# Antibody edits against cytochrome c-553 from Ceramiales

Target, cytochrome c-553: MFLLRSIILFNLFVLLNTNCTLAQDYEIDLDAGQEVFINNCAACHANGENTADPAKTLKFDILESNSMNSISAITYQVNNGKNGMPAFGNRLSDEEIQNVANYVLNQSSKNLW

Starting antibody Fv, numbered sequentially along each chain: VH: QVQLVQSGAEVKKPGSSVKVSCKASGGDFNNRGISWVRQAPGQGLEWMGWINPGDGRTNYAQKFQGRVIITADESSNTAYMELNSLKSEDTAVYYCAKRQRIRIGGGVSLSTRALGIWGQGTMVTVSS VL: DIVLTQTPLSLPVSLGDQASISCRSSQSLLTPFGNTYLHWYLQKPGQSPKLLIYKVSNRFSGVPDRFSGSGSGTDFTLKISRVEAEDLGVYFCSQQLSTGPATFGAGTKLELK

Folding the sequences together gives this model.
């Protein structure tokens, strides 16, 4: 209950602070997010690590210190890439990117990696 | 609240193509996938593929890969399924359907992956 | 592809009978997040399929409480406690374990003796 409510509140805050997509429903599918992660992200980010930059893991304190502890920040970076991380905006659908962002934040915020 | 209305029945010859339309009304077209499912007379249901109308990306069942083209037009809230190189075994009712979700408030929903909203079906008959 | 095997394929009943329909999956449908995307649909003669039960046991809106679903892993059951005339038709189970292809059982025709 509390975890679901925290996800809801966090998503509402992100919606209020982003562009014209703020009014659209978000559909959360953590199983779909995990599938995207395994198929596209785990080569570099298995278990929340980072093979390209070992200091920039997906652990919550590291995400927070890099201002990556939000759905909008994660989706932006997945879309556009950064340094050694490729851009996925032309490879994954908006729904897939949303799902993997929710998965990463779920695993990070719950210390499940 | 969302309704799916499909185009009318068609009779086609083997080797030709058919394009079935599915118009959504009541609001949620752009950020929800449209699935296509068919049913041959007296037979079960067969999933054909899916499109995300917002970005146009598709996923097709392997059986139909290369013959099916699923598209969407956001401006008219309409999805299309085109099946090429028709054979008599393609005689079926073709349905469009949308996923059911559980709204949990604040513009957020949980996915069930279940098909909660179905069009009325379009009979396509392929005969010589 | 995941195969769903329904039994029986035909189920003759009298009104007021209890009915039970089995759906067996060729592999476990349990996801890492504890979800099971196993659904039941009813198709009445001349109509589109309609969702009855989603994720094993959850009744869809407007579905009477005489319908119940149960099961886990590979074995699933739909029960109707007291069959009414409006319940006659073909019942399909379906699964979508991945975000790719869904599959359906062959159907169980519930019909009067």
């Amino acid at each position: 209950m509390f975890l679901l409510r925290s996800i809801i509140l966090f998503n509402l805050f992100v919606l209020l602070n982003t562009n014209c997509t703020l009014a659209q429903d978000y559909e959360i599918d953590l199983d779909a997010g995990q599938e995207v992660f395994i198929n596209n992200c785990a080569a570099c980010h298995a278990n929340g690590e980072n093979t390209a930059d070992p200091a920039k893991t997906l652990k919550f304190d590291i995400l927070e210190s890099n201002s990556m502890n939000s759905i909008s920040a994660i989706t932006y970076q997945v879309n556009n890439g950064k340094n050694g991380m490729p851009a996925f905006g032309n490879r994954l659908s908006d729904e897939e990117i949303q799902n993997v962002a929710n998965y990463v934040l779920n695993q990070s915020s719950k210390n499940l990696w | 609240q969302v309704q799916l209305v499909q185009s009318g029945a068609e009779v086609k010859k083997p080797g030709s193509s058919v394009k079935v339309s599915c118009k959504a009304s009541g609001g949620d077209f752009n950020n929800r996938g449209i699935s296509w499912v068919r049913q041959a007379p007296g037979q079960g249901l067969e999933w054909m593929g899916w499109i995300n109308p917002g970005d146009g990306r598709t996923n097709y069942a392997q059986k139909f890969q290369g013959r099916v083209i699923i598209t969407a037009d956001e401006s008219s809230n309409t999805a299309y399924m085109e099946l090429n190189s028709l054979k008599s075994e393609d005689t079926a009712v073709y349905y469009c359907a949308k996923r059911q979700r559980i709204r949990i408030g604040g513009g957020v929903s949980l996915s069930t992956r279940a098909l909660g909203i179905w069009g009325q079906g379009t009979m396509v008959t392929v005969s010589s | 592809d995941i195969v769903l095997t329904q039994t029986p394929l035909s189920l003759p009943v009298s009104l007021g009978d209890q009915a039970s329909i089995s759906c067996r999956s060729s592999q476990s449908l349990l996801t890492p997040f504890g979800n099971t995307y196993l659904h039941w649909y009813l198709q009445k003669p001349g109509q589109s399929p309609k969702l009855l039960i989603y994720k094993v046991s959850n009744r869809f809106s407007g579905v009477p409480d005489r319908f119940s679903g149960s099961g886990s892993g590979t074995d699933f059951t739909l029960k109707i406690s007291r069959v009414e005339a409006e319940d006659l038709g073909v019942y399909f189970c379906s699964q979508q374990l991945s975000t790719g292809p869904a599959t359906f059982g062959a159907g169980t025709k519930l019909e009067l003796k």

All structures and binding effects here are predicted by computation, and none is an experimental result.

## Heavy-chain loops and the target's acidic side chains

Trial 1. What does heavy-chain Asp55Glu/Arg103Thr do?

Prediction: Binding is about unchanged. Asp55 lies against target Ser93 and hydrogen-bonds to the backbone of the like-charged Asp94, whereas Glu55 only grazes Leu92. Thr103 gives up the salt bridge to target Asp25, and heavy-chain Val108 gains contact with Tyr26. Losses and gains may offset each other.

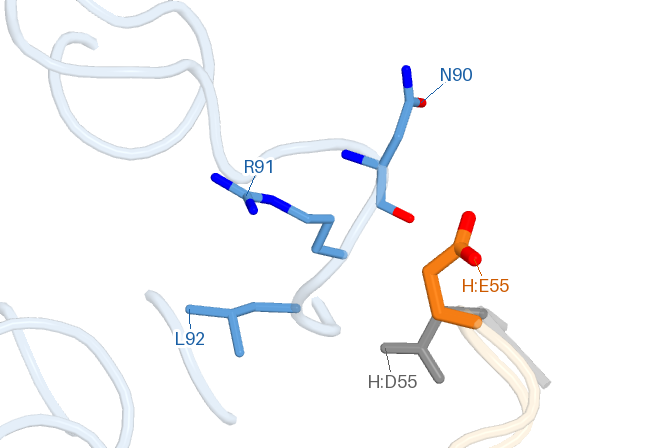
Heavy-chain Asp55Glu near target Asn90, Arg91 and Leu92, with the old binder overlaid on the new pose, the old side chain gray, the new orange and target residues blue. Only one of the repeated predictions is pictured each time, with dashes for its possible hydrogen bonds; a bond that most other predictions lack is treated as absent in the text.

Trial 2. How does heavy-chain Arg32His with light-chain Thr99Asn fare?

Prediction: It comes out level with the parent sequence. His32 replaces a salt bridge to target Glu27 with a hydrogen bond and packing. Asn99 still touches target Ala32 but drops the hydrogen bond to Glu35. Heavy-chain Arg99 also loses its bridge to Glu95, so this charged surface seems to tolerate some rearrangement.

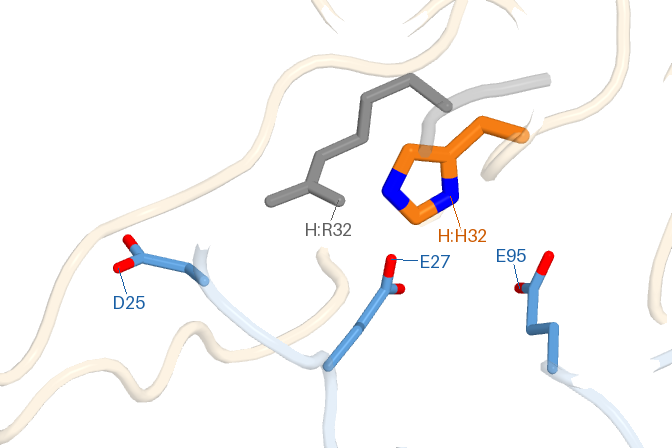
Heavy-chain Arg32His with target Asp25, Glu27 and Glu95.

Trial 3. What follows from heavy-chain Arg57Thr/Arg99Tyr?

Prediction: The pair comes out behind. In the parent sequence, Arg57 hydrogen-bonds to the backbone of target Arg91 and rests on Leu92 and Ser93, while Arg99 bridges Glu27 and Glu95. The variant cannot be placed reliably, leaving its contacts unknown. Removing two positive charges from an acidic interface is a plausible cause.

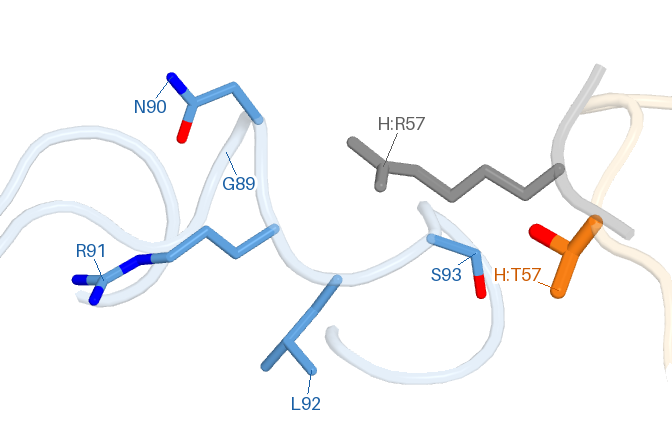
Heavy-chain Arg57Thr beside the target loop from Gly89 to Ser93.

Trial 4. Does heavy-chain Arg32Gln/Ile104Tyr matter?

Prediction: Binding stays much the same. Gln32 leaves target Glu27, which heavy-chain Arg101 now touches. Tyr104 brushes target Ile28, where Ile104 has no lasting contact. With two replacements tolerated, Arg32 looks dispensable.

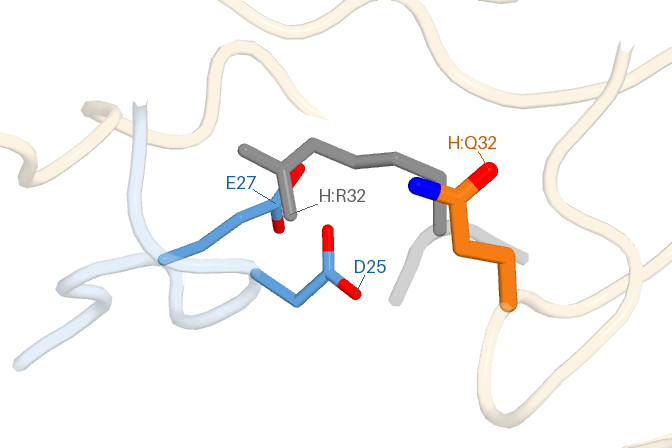
Heavy-chain Arg32Gln with target Asp25 and Glu27.

Trial 5. What about heavy-chain Asp55Ile/Val108Ser?

Prediction: This design comes out ahead and becomes the parent sequence. Ile55 gives up a backbone hydrogen bond but packs against target Leu92 and Ser93, and brings no negative charge near Asp94. Ser108 trades valine's packing on target Ile28 for glancing contacts. A neutral, nonpolar residue at 55 is an appealing explanation, though the edits are not tested separately.

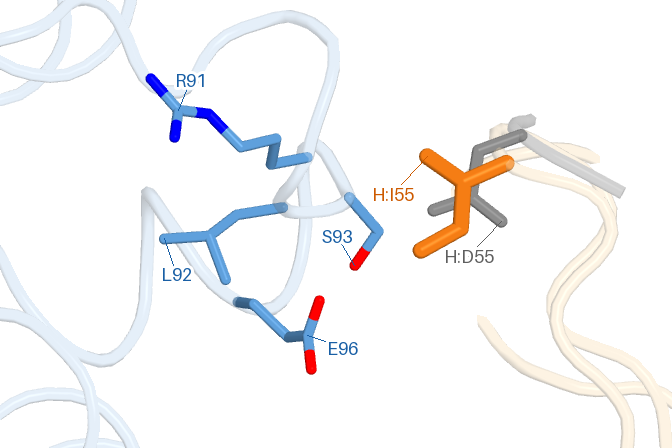
Heavy-chain Asp55Ile with target Arg91, Leu92, Ser93 and Glu96, the old binder overlaid on the new pose.

Trial 6. What happens with heavy-chain Arg99Lys?

Prediction: There is little difference. Lysine makes the same salt bridges to target Glu27 and Glu95, suggesting that either long, positive side chain serves here.

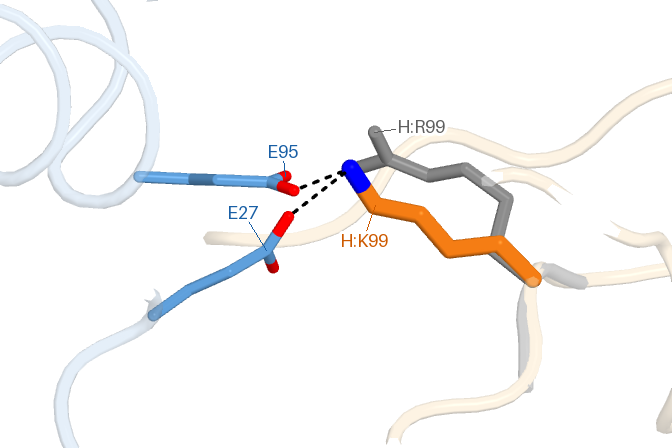
Heavy-chain Arg99Lys with target Glu27 and Glu95, the old binder overlaid on the new pose.

Trial 7. How does heavy-chain Arg57Lys/Ser109Gly compare?

Prediction: The two designs are about even. Lys57 preserves the salt bridge that Arg57 now makes to target Glu96. Gly109 keeps a backbone hydrogen bond with target Ile28 but loses serine's bonds to Asp25 and Tyr26, and heavy-chain Arg101 loses its Asp25 bridge. The contacts do not explain why these losses cost so little.

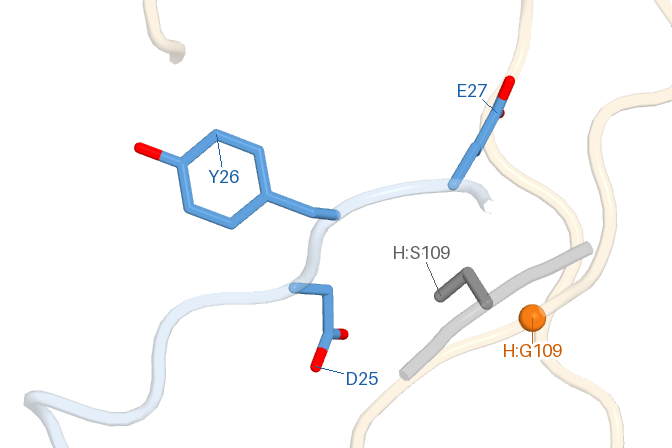
Heavy-chain Ser109Gly with target Asp25, Tyr26 and Glu27.

## CDR-H3 along the target strand

Trial 8. What does heavy-chain Leu110Pro do?

Prediction: Predicted binding is stronger, and Pro110 joins the parent sequence. Leucine only skims target Glu27 and Ile28, and proline only Ile28. Heavy-chain Arg101 gains packing on Tyr26, while Ser111 loses a hydrogen bond to Glu27. Proline restricts backbone rotation, so it may steady the loop between residues 109 and 111, which both pair with the target's backbone.

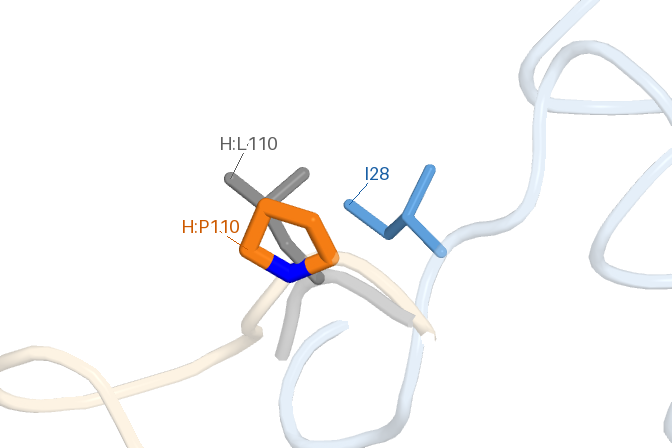
Heavy-chain Leu110Pro beside target Ile28.

Trial 9. And heavy-chain Gly106Pro?

Prediction: Binding holds steady, so the edit is not kept. Neither residue has a lasting contact with the target, and stiffening this part of the loop apparently adds nothing.

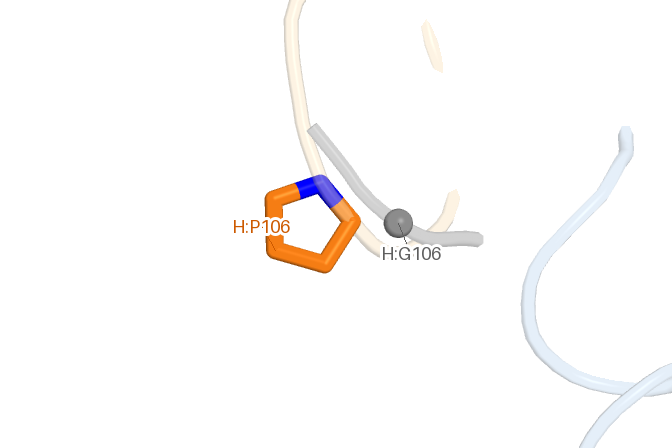
Heavy-chain Gly106Pro, with no target residue near enough to draw.

Trial 10. What comes of heavy-chain Gly107Ser/Ser111Thr?

Prediction: The result matches the parent sequence. Ser107, like glycine, only brushes the target around Asp25. Thr111 keeps serine's packing on target Glu27 and Asp29 and its backbone bond with Ile28, adding a hydrogen bond to Glu27 and packing on Ile28. Both small side chains seem to fit, without evident gain.

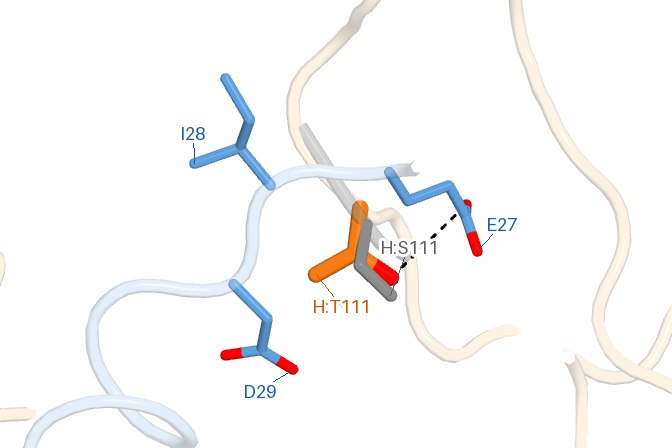
Heavy-chain Ser111Thr with target Glu27, Ile28 and Asp29.

## Light-chain loops and the target helices

Trial 11. How does heavy-chain Gly107Tyr with light-chain Phe33Leu fare?

Prediction: It falls behind the parent sequence. Phe33 packs against target Leu30, Asp31, Gln34 and Tyr103, and its backbone hydrogen-bonds to Asp31. Leu33 retains only the packing on Leu30 and Asp31. Tyr107 merely grazes target Ala23 and Gln24, and heavy-chain Arg101 loses its packing on Tyr26. The missing ring, the added bulk at 107, or both could be responsible.

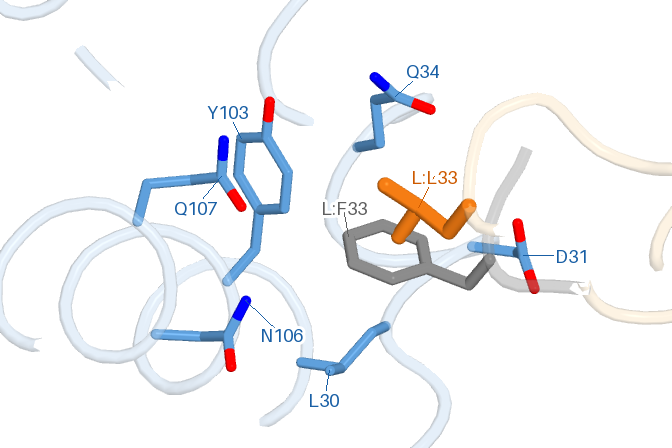
Light-chain Phe33Leu among target Leu30, Asp31, Gln34, Tyr103, Asn106 and Gln107.

Trial 12. Does light-chain Pro32Ser/Leu97Tyr change anything?

Prediction: Binding is essentially unmoved. Ser32 turns proline's faint contact with target Gln34 into a hydrogen bond. Tyr97 just reaches target Glu35, where leucine makes no steady contact, and light-chain Thr99 gains a backbone bond to Glu35. Such polar contacts may do little more than replace bonds to water.

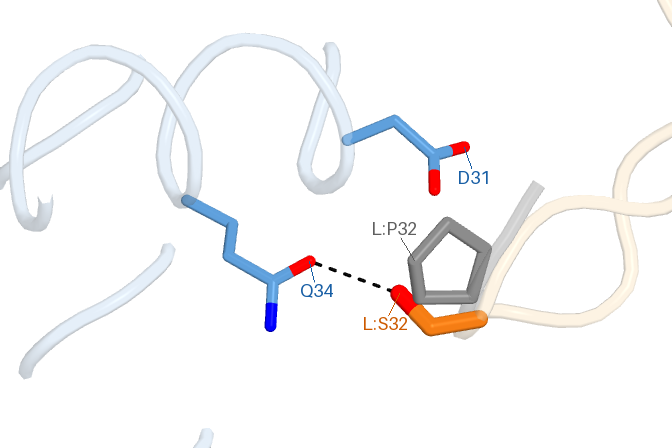
Light-chain Pro32Ser with target Asp31 and Gln34.

Trial 13. What is the effect of light-chain Thr99Gly?

Prediction: It makes no clear difference. In this parent sequence Thr99 only lightly touches target Ala32 and Glu35, and glycine loses even that. As in trial 2, the threonine appears replaceable.

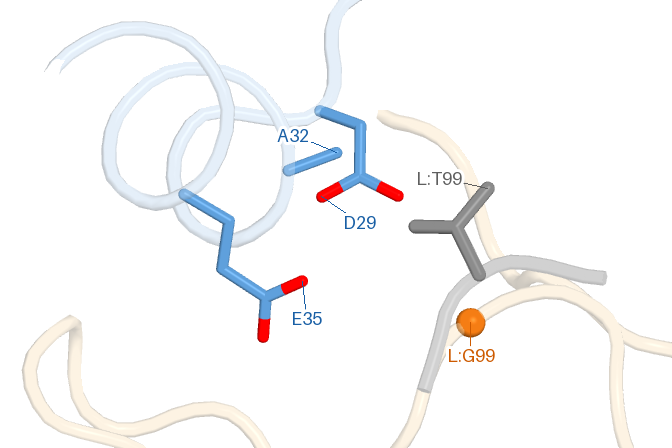
Light-chain Thr99Gly with target Asp29, Ala32 and Glu35.

Trial 14. What about heavy-chain Ser108Val with light-chain Tyr37Phe?

Prediction: The pair comes out ahead, and both edits are carried forward. Val108, the starting residue, packs on target Tyr26 and Ile28 as serine does, but offers a more hydrophobic surface. Phe37 lacks tyrosine's hydrogen bond to target Asp31 and only grazes Asp29 and Asp31. Better nonpolar contact could outweigh the lost bond, but neither edit can be credited alone.

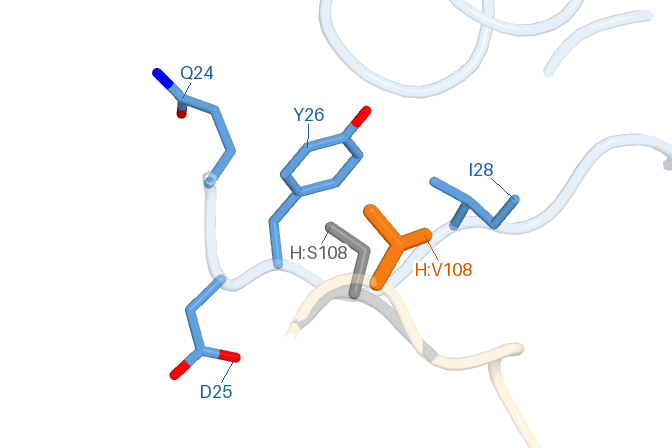
Heavy-chain Ser108Val with target Gln24, Asp25, Tyr26 and Ile28.

## The target strand and its neighbors

Trial 15. How does heavy-chain Gly107His/Ser111Gln compare?

Prediction: Predicted binding is weaker. His107 replaces glycine's faint contacts with hydrogen bonds to target Asp25 and the Tyr26 backbone. Gln111 keeps serine's contacts and adds a hydrogen bond to target Glu95. However, heavy-chain Arg101 exchanges its Asp25 salt bridge and Tyr26 backbone bond for a bond to the Asp25 backbone. The larger side chains may disturb how the loop sits.

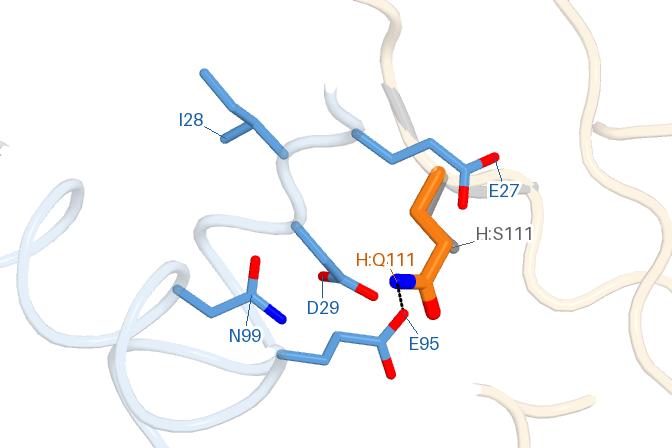
Heavy-chain Ser111Gln with target Glu27, Ile28, Asp29, Glu95 and Asn99.

Trial 16. What follows from heavy-chain Gly107Leu with light-chain Phe33Gln?

Prediction: This design comes out far behind. Gln33 keeps the contacts with target Leu30 and Asp31 and hydrogen-bonds to Gln34, but loses the ring's packing on Gln34 and Tyr103. Leu107 lacks even glycine's light contacts, and heavy-chain Arg101 shifts its backbone bond from Tyr26 to Asp25. A polar amide probably suits the Leu30 and Tyr103 patch poorly, though position 107 again changes too.

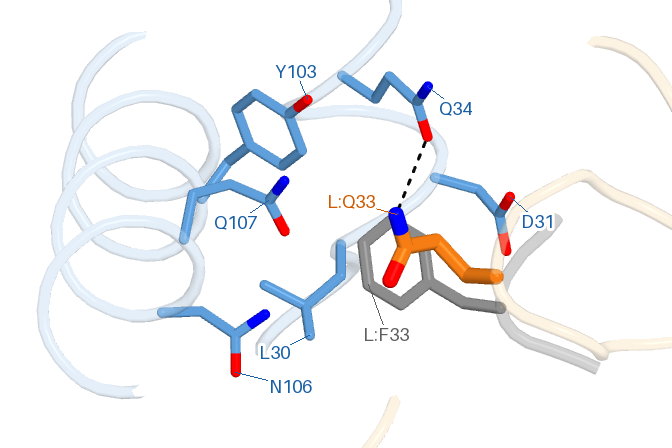
Light-chain Phe33Gln among target Leu30, Asp31, Gln34, Tyr103, Asn106 and Gln107.

Trial 17. What does heavy-chain Arg99Gln/Ser111Arg do?

Prediction: Predicted binding is much weaker. Gln99 loses the salt bridge to target Glu95, which Arg111 and heavy-chain Arg32 take up. Arg111 otherwise keeps serine's contacts, but heavy-chain Arg101 loses its hold on Tyr26. Pairing Glu95 from other positions seems not to make up for the lost charge at 99, the bulk at 111, or both.

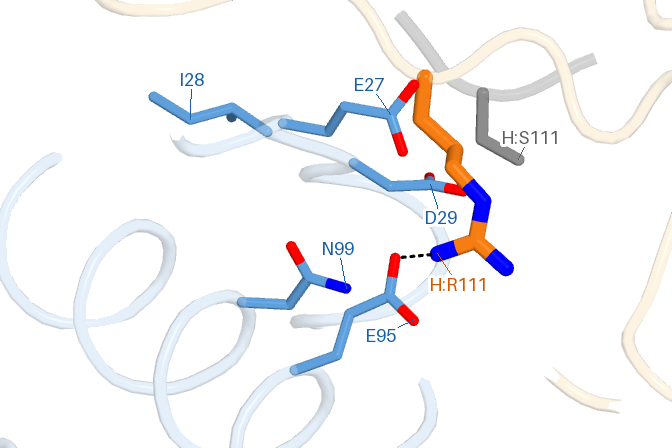
Heavy-chain Ser111Arg with target Glu27, Ile28, Asp29, Glu95 and Asn99.

## What this target wants from a binder

The best design is that of trial 14, which comes out far ahead of the start in the prediction and has a confidently modelled interface. Its net edits are heavy-chain Asp55Ile/Leu110Pro and light-chain Tyr37Phe.

Its sequence: VH: QVQLVQSGAEVKKPGSSVKVSCKASGGDFNNRGISWVRQAPGQGLEWMGWINPGIGRTNYAQKFQGRVIITADESSNTAYMELNSLKSEDTAVYYCAKRQRIRIGGGVSPSTRALGIWGQGTMVTVSS VL: DIVLTQTPLSLPVSLGDQASISCRSSQSLLTPFGNTFLHWYLQKPGQSPKLLIYKVSNRFSGVPDRFSGSGSGTDFTLKISRVEAEDLGVYFCSQQLSTGPATFGAGTKLELK

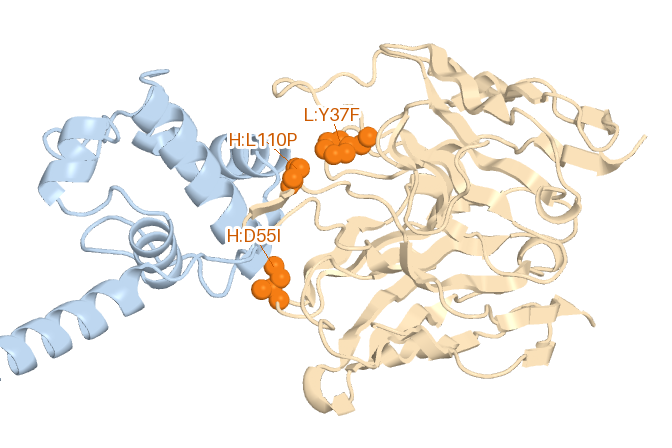
The whole final complex, with the target pale blue, the binder pale orange and side chains that differ from the start as orange spheres.

The predictions favor a CDR-H3 that pairs with the target strand, through backbone bonds from heavy-chain Ser109 and Ser111 to Tyr26 and Ile28. Val108 covers those same target residues, and Pro110 is the only edit that improves predicted binding when tested alone.

Positive side chains meet the surrounding acids: heavy-chain Arg101 and Arg103 at target Asp25, Arg113 at Asp29, Arg99 at Glu95 and Arg57 at Glu96. Lysine also serves at 57 or 99, while Arg32 and Arg103 appear replaceable. Nonpolar side chains are favored at heavy-chain 55, against target Leu92 and Ser93, and at light-chain 33, where phenylalanine spans Leu30 and Tyr103. Light-chain Thr31 and Asn35 hydrogen-bond to target Asp31, and the bond from Tyr37 can be spared.

The predictions argue against neutralizing heavy-chain 99, putting large side chains at heavy-chain 107 or 111, and removing the ring at light-chain 33, although each warning rests on paired edits. They also give no reason to add hydrogen bonds for their own sake, since several designs gain them and come out level or behind.